# Editing a minibinder against a Rosaceae ADP-ribosyl cyclase/cyclic ADP-ribose hydrolase

Target: MAVAASSSSGHYYDVFINFRGEDTRKIFVGHLYRALEQKAIHTFIDSEELRKGNDLSKLLKAIDDSRLLIVVFSENYASSTWCLKEIVKILECMDAQNQIVVPVFYQVDPSGIRKLKGSYAEAFAKHEDDSNANKEEVHGWKTTLTRATNLSGWDSRDYN

Starting binder: MNKKIIQILFILLIVFAMQMEEEEEKIIKAKKSKDDDDDKEEIKKYKKRLKFYAKTLKNLLKIMIKMIKQ

This is the structural model for those sequences.
């Protein structure tokens, strides 16, 4: 469905969903998206096909224009540089505009994300090798993940 | 009052609760397969996930209450 492309022209979205499609599209995110659309909730969902067709600026604008942003962490989330670039923008928008950011930990431990264990360690090893000239960006991704797993207003201290 | 935000959080709560029920079913299945060491480790993993899901549900409810009071 090409709804996201037509909606990326700067109009309001009710919800933006940041997720790794490989891990979650057929199950959790697919159910969530269908339920939201059945209620006429204007949802930007960035499928792998749409990411190939969209430039980064369209995705960042959709984040800026969304009232609520759902971040679905999953096992292979950090292997997607698109997901990481998006979550940086999501937290920037939250800081600037007080948008509501809702992290969801789908089959992953928040402490494992914070400490970069397992698949997250592997993903960042690859990013550091592939982006030797862009170390500040990769560091920013790590910092952002730590912040996202500790968001205030979510009583994130209960996850420790 | 932002009715749409509350509606979105309610839908997220329902979809997330369905995921919790799936994890509970996995625990029940693992217990029925007897006390194998591998089954005990999977039950421990599923119970840890349920703790995180429960905390996420509590946080969703807190956000919804805050939005209703606005």
């Amino acid at each position: 469905m090409a709804v996201a492309a037509s909606s990326s022209s700067g109009h309001y979205y009710d919800v933006f969903i940041n997720f790794r499609g490989e891990d979650t599209r057929k199950i959790f995110v697919g159910h969530l998206y269908r339920a939201l659309e059945q209620k006429a909730i204007h949802t930007f969902i960035d499928s792998e096909e749409l990411r190939k067709g969209n430039d980064l600026s369209k995705l960042l604008k959709a984040i800026d224009d969304s009232r609520l942003l759902i971040v679905v962490f999953s096992e292979n989330y950090a292997s997607s540089t698109w997901c990481l670039k998006e979550i940086v923008k999501i937290l920037e928008c939250m800081d600037a505009q007080n948008q509501i950011v809702v992290p969801v930990f789908y089959q992953v431990d928040p402490s494992g994300i914070r400490k970069l264990k397992g698949s997250y360690a592997e993903a960042f090893a690859k990013h550091e090798d592939d982006s030797n000239a862009n170390k500040e960006e990769v560091h920013g991704w790590k910092t952002t993940l730590t912040r996202a797993t500790n968001l205030s207003g979510w009583d994130s201290r209960d996850y420790n | 009052m932002n009715k749409k935000i509350i509606q979105i959080l309610f839908i997220l709560l329902i979809v997330f609760a369905m995921q919790m029920e799936e994890e509970e079913e996995k625990i029940i299945k693992a217990k029925k397969s007897k006390d194998d060491d591998d089954d005990k480790e999977e039950i421990k993993k599923y119970k840890k996930r349920l703790k995180f899901y429960a905390k996420t549900l509590k946080n969703l409810l807190k956000i919804m209450i805050k939005m209703i009071k606005q």

All structures and binding effects here are computed, not measured.

## E23Q

Does E23Q weaken binding?

Result: Yes, in the prediction. The binder's E23 only grazes target Q107, and the uncharged glutamine finds no steady partner. Binder I8 and L12 also lose packing against target L36 and V104, which may matter more.

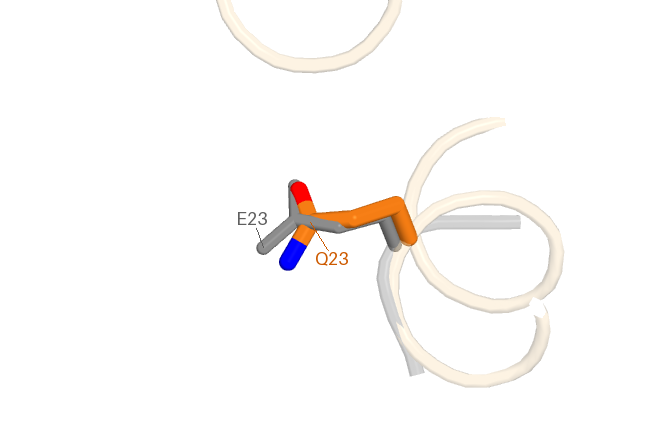
E23Q with the old binder overlaid on the new pose: old side chains are gray, new ones orange and target residues blue, though none is close enough to appear here. Dashes in these pictures mark polar contacts in a single prediction; a bond that most other predictions lack is treated as absent in the text.

## K55H

What happens to binding with K55H?

Result: It is predicted to improve. On the binder's second helix, lysine merely brushes target D158 and Y159, while histidine rests against F105 and P110. A compact ring plausibly suits these nonpolar neighbours, and binder Q19 also gains a hydrogen bond to target Y106. K55H carries forward.

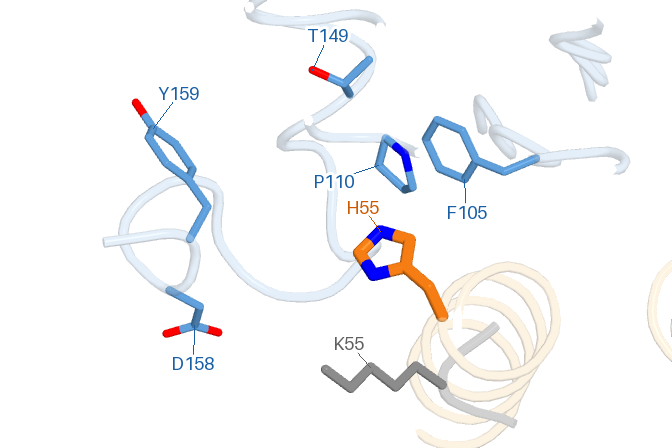
K55H with target F105, P110, D158 and Y159.

## I11T/R49Y/T56D

What is the impact of I11T/R49Y/T56D?

Result: Positive, by prediction. Binder T11 keeps isoleucine's contacts with target A35 and L36, and Y49 packs against target Q107, which arginine hardly reached. Binder D56 preserves threonine's hydrogen bond to the target's F105 backbone and adds packing there. No edit can be credited alone, and all three carry forward.

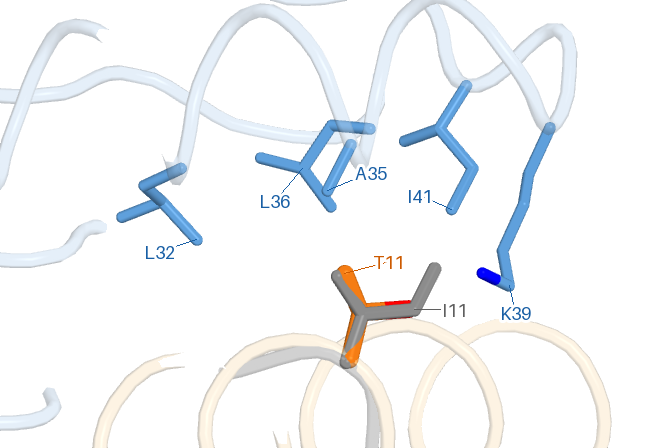
I11T with target A35, L36 and K39.

## F52A/Y53S/H55L

Does F52A/Y53S/H55L improve the best design so far?

Result: It appears not; predicted binding is about the same. Removing three rings from the binder gives up most of F52's contact with the target's Q107–D109 loop, Y53's hydrogen bond to Q107, and H55's packing against Y159. The contacts don't explain why this costs so little. The edits are dropped.

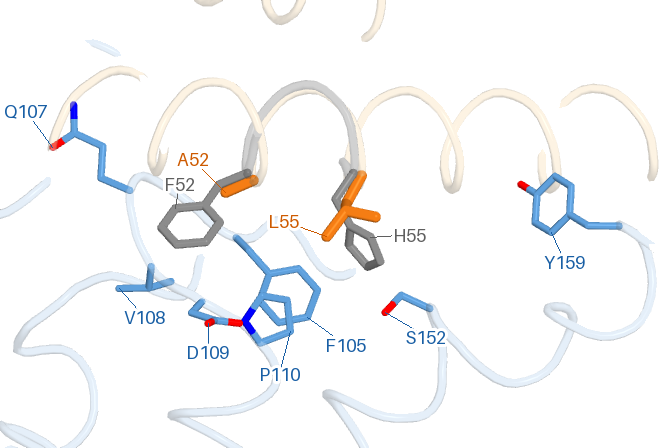
F52A and H55L with target F105, Q107–P110 and Y159.

## L9A/Y49M/F52Y

Does L9A/Y49M/F52Y make a stronger or weaker binder?

Result: Far weaker, as modelled. Binder M49 and Y52 keep their predecessors' partners, but alanine at 9 no longer reaches target L68. That lost hydrophobic contact is a plausible cause, though the variant cannot isolate it.

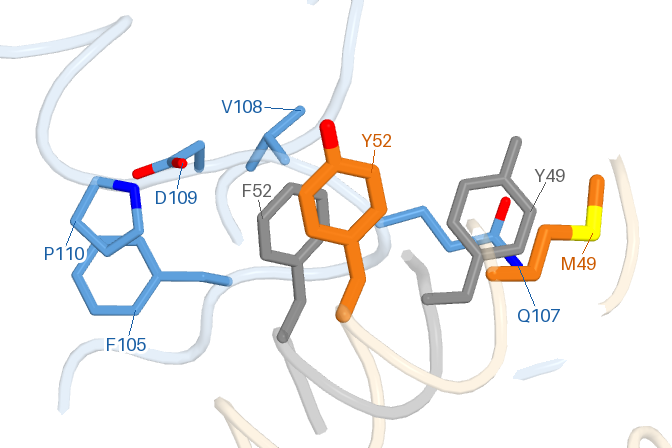
F52Y and Y49M with target Q107, V108 and D109.

## N59F

Does N59F favour or disfavour binding?

Result: It disfavours predicted binding. The binder's asparagine lies against target S152, and phenylalanine reaches P103 and L151 as well. However, binder I63 loses target V102, so the bulky ring may gain contacts at a neighbour's expense.

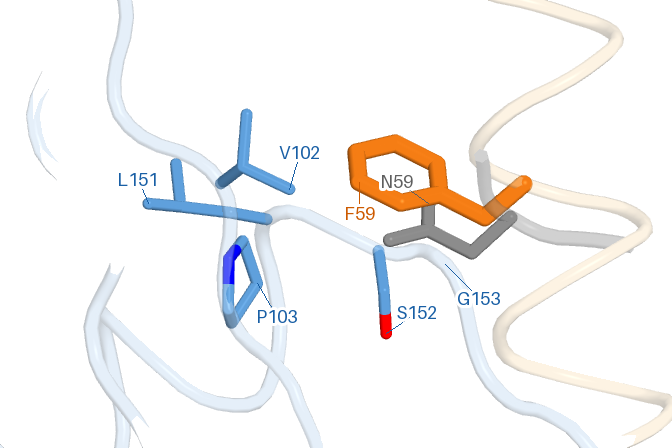
N59F with target V102, P103, L151 and S152.

## L12R

Would L12R bind more poorly than the best design so far?

Result: Yes, far more poorly in the prediction. Leucine on the binder's first helix packs against target L32; with arginine, the binder cannot be placed reliably. Burying a long, charged side chain among hydrophobic residues is probably too costly.

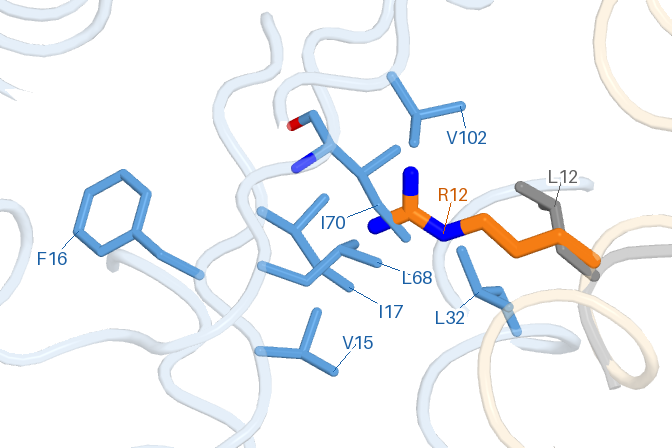
L12R overlaid on the earlier pose, with target L32, L68, I70 and V102.

## I5P

What does I5P do to binding?

Result: Little; predicted binding is roughly unchanged. The binder's isoleucine packs against target L68 and I100, which proline only skims. Proline usually disrupts helices, but may be tolerated this near the start of one. I5 stays.

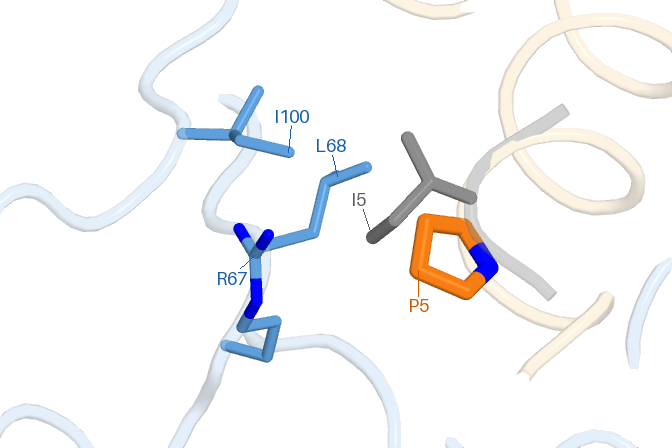
I5P with target R67, L68 and I100.

## I5V

How does I5V affect binding?

Result: Negligibly, by prediction. The binder's shorter valine keeps target I100 and trades L68 for R67. Together with proline, it suggests that isoleucine's exact fit is unimportant here. The edit is not kept.

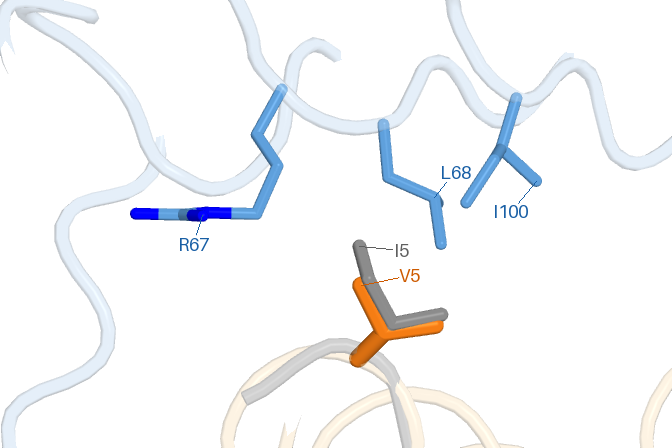
I5V with target R67, L68 and I100.

## F16I

Is the binder improved by F16I?

Result: The model suggests so. Binder F16 contacts target F28 and V104. Isoleucine keeps only F28, but binder L12 now reaches V104. The smaller side chain may leave room for its neighbour to settle in. F16I carries forward.

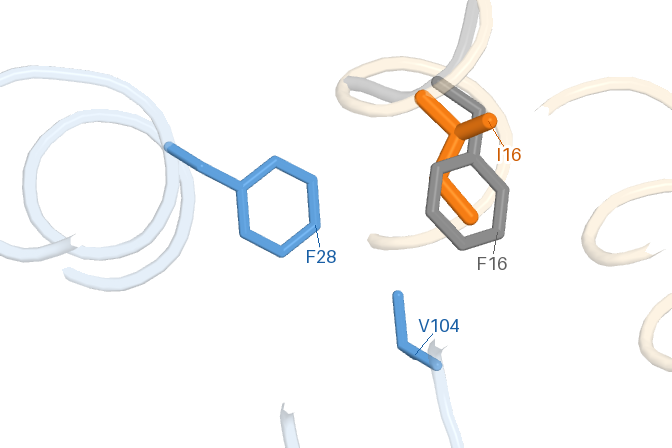
F16I with target F28 and V104.

## Y49F/Y53I/H55R

Is Y49F/Y53I/H55R stronger or weaker than the best design so far?

Result: Weaker, in the prediction. Binder F49 still meets target Q107, but I53 loses tyrosine's packing on Y106 and hydrogen bond to Q107. Binder R55 forms a salt bridge with target D109 while giving up F105 and W154. The salt bridge may not repay those losses, but blame is uncertain: an earlier variant lost the same rings at 53 and 55 without clear cost.

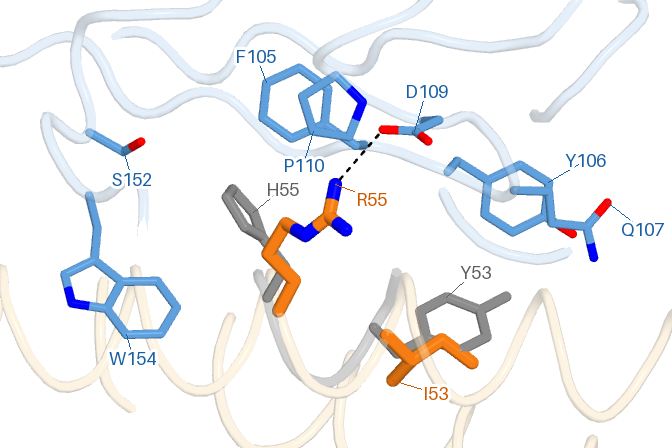
H55R and Y53I with target F105, Y106, Q107, D109 and W154.

## F52Y

Does F52Y alone help or hinder binding?

Result: Neither, as computed. The binder's tyrosine covers target Q107, V108 and D109 just as phenylalanine does, and its hydroxyl finds no new partner. This points to L9A or Y49M in the earlier large drop, although that binder lacked F16I. F52 stays.

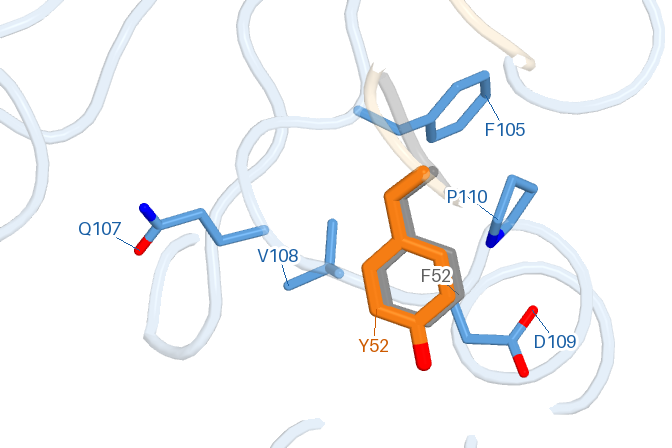
F52Y with target Q107, V108 and D109.

## K4R

Does K4R weaken binding?

Result: No, predicted binding is comparable. Both binder side chains form a salt bridge with target D14. Arginine adds packing against I41 and a hydrogen bond to the A40 backbone, without evident benefit, so the shared charge may be what counts. K4 stays.

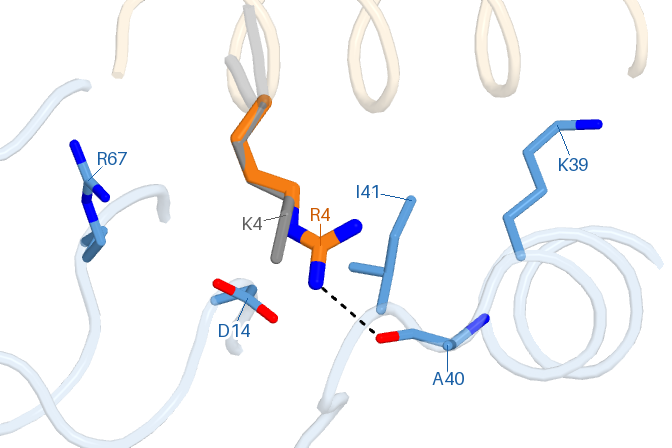
K4R with target D14, A40 and I41.

## I5D/V15T/Q19V

What happens with I5D/V15T/Q19V?

Result: Predicted binding gets far weaker, and no dependable pose emerges. Before the edits, binder I5 meets target L68 and I100, binder V15 meets F28, H31 and L32, and binder Q19 meets F28. Putting a charge and a hydroxyl against largely nonpolar patches could explain the drop, but the three effects cannot be separated.

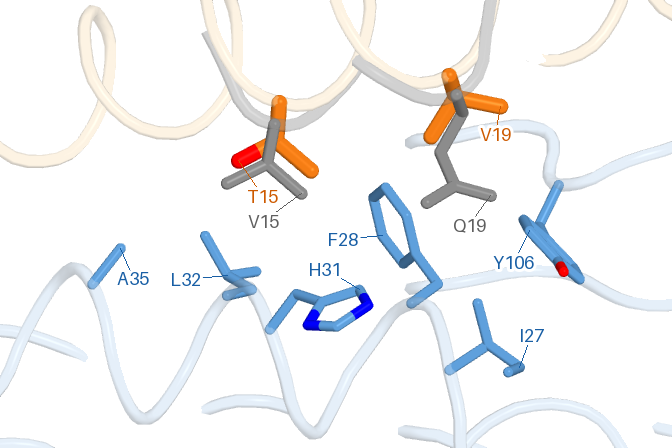
V15T and Q19V overlaid on the earlier pose, with target F28, H31 and L32.

## I16T

What effect does I16T have?

Result: A negligible one, by prediction. Threonine has only glancing contact with target F28, which binder L12 now picks up. Modest size may matter more than hydrophobicity at binder position 16. I16 stays.

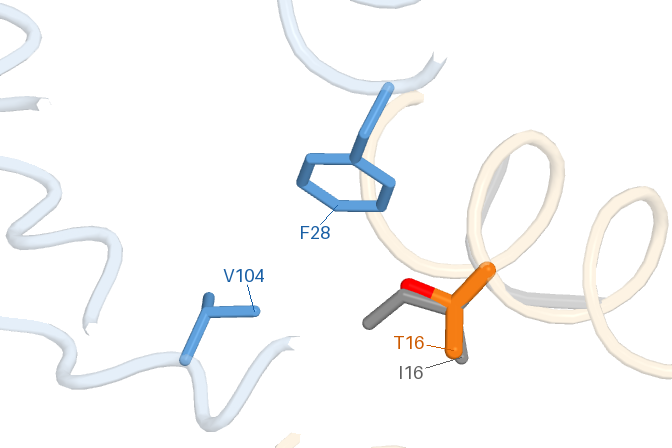
I16T with target F28 and V104.

## E42S

Does E42S improve the binder?

Result: Apparently not; predicted binding stays about level. Neither side chain at this second-helix position holds a contact with the target, which probably explains the indifference. E42 stays.

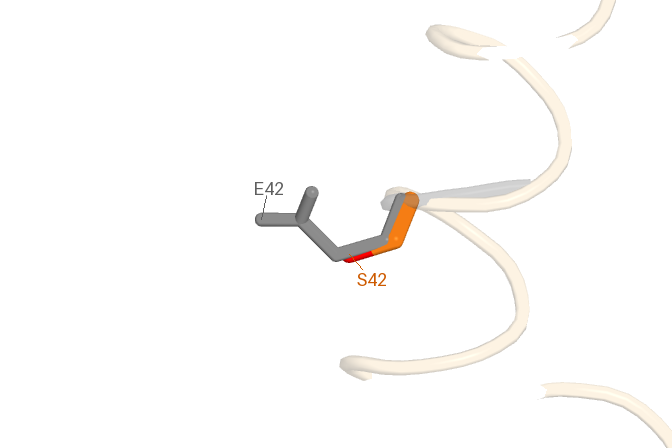
E42S, with no target residue near enough to draw.

## What this target wants

The best design overall carries I11T/F16I/R49Y/K55H/T56D and is predicted to bind far better than the start, with a confidently modelled interface.

Final binder: MNKKIIQILFTLLIVIAMQMEEEEEKIIKAKKSKDDDDDKEEIKKYKKYLKFYAHDLKNLLKIMIKMIKQ

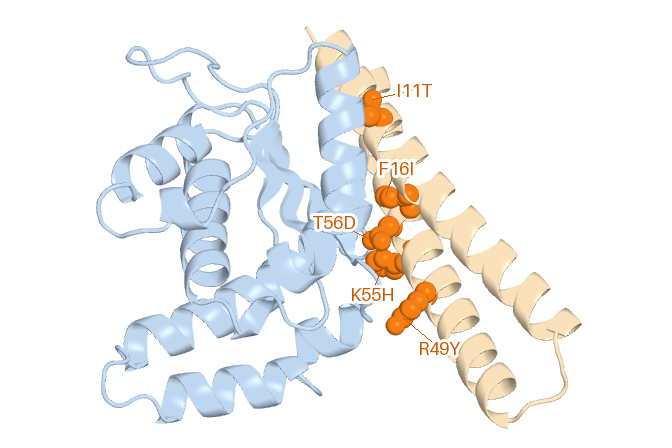
The final complex, with the target pale blue, the binder pale orange and changed side chains as orange spheres.

On the binder's first helix, the predictions favour a hydrophobic face: I8, L9, L12 and V15 against the target's F28, L32, L36, L68 and V104. Position 16 does better with isoleucine than phenylalanine and accepts threonine. Position 5 tolerates smaller nonpolar residues, while either lysine or arginine at 4 pairs with target D14.

On the second helix, they favour histidine over lysine at 55, against target F105 and P110, and asparagine over phenylalanine at 59. Binder D56 hydrogen-bonds to the target's F105 backbone and Y49 packs against Q107, though both arrived with T11 and their separate value is unknown. Either phenylalanine or tyrosine at 52 covers the Q107–D109 loop. Binder I63 and M67, both untested, add hydrophobic contact with target V102 and I100.

The predictions argue most clearly against arginine at binder position 12, and also against losing the glutamate at 23 to glutamine. Less certainly, they discourage trimming L9 or adding polarity at 5 and 15. Extra contacts alone are a poor guide: N59F and K4R both add some, and neither improves predicted binding.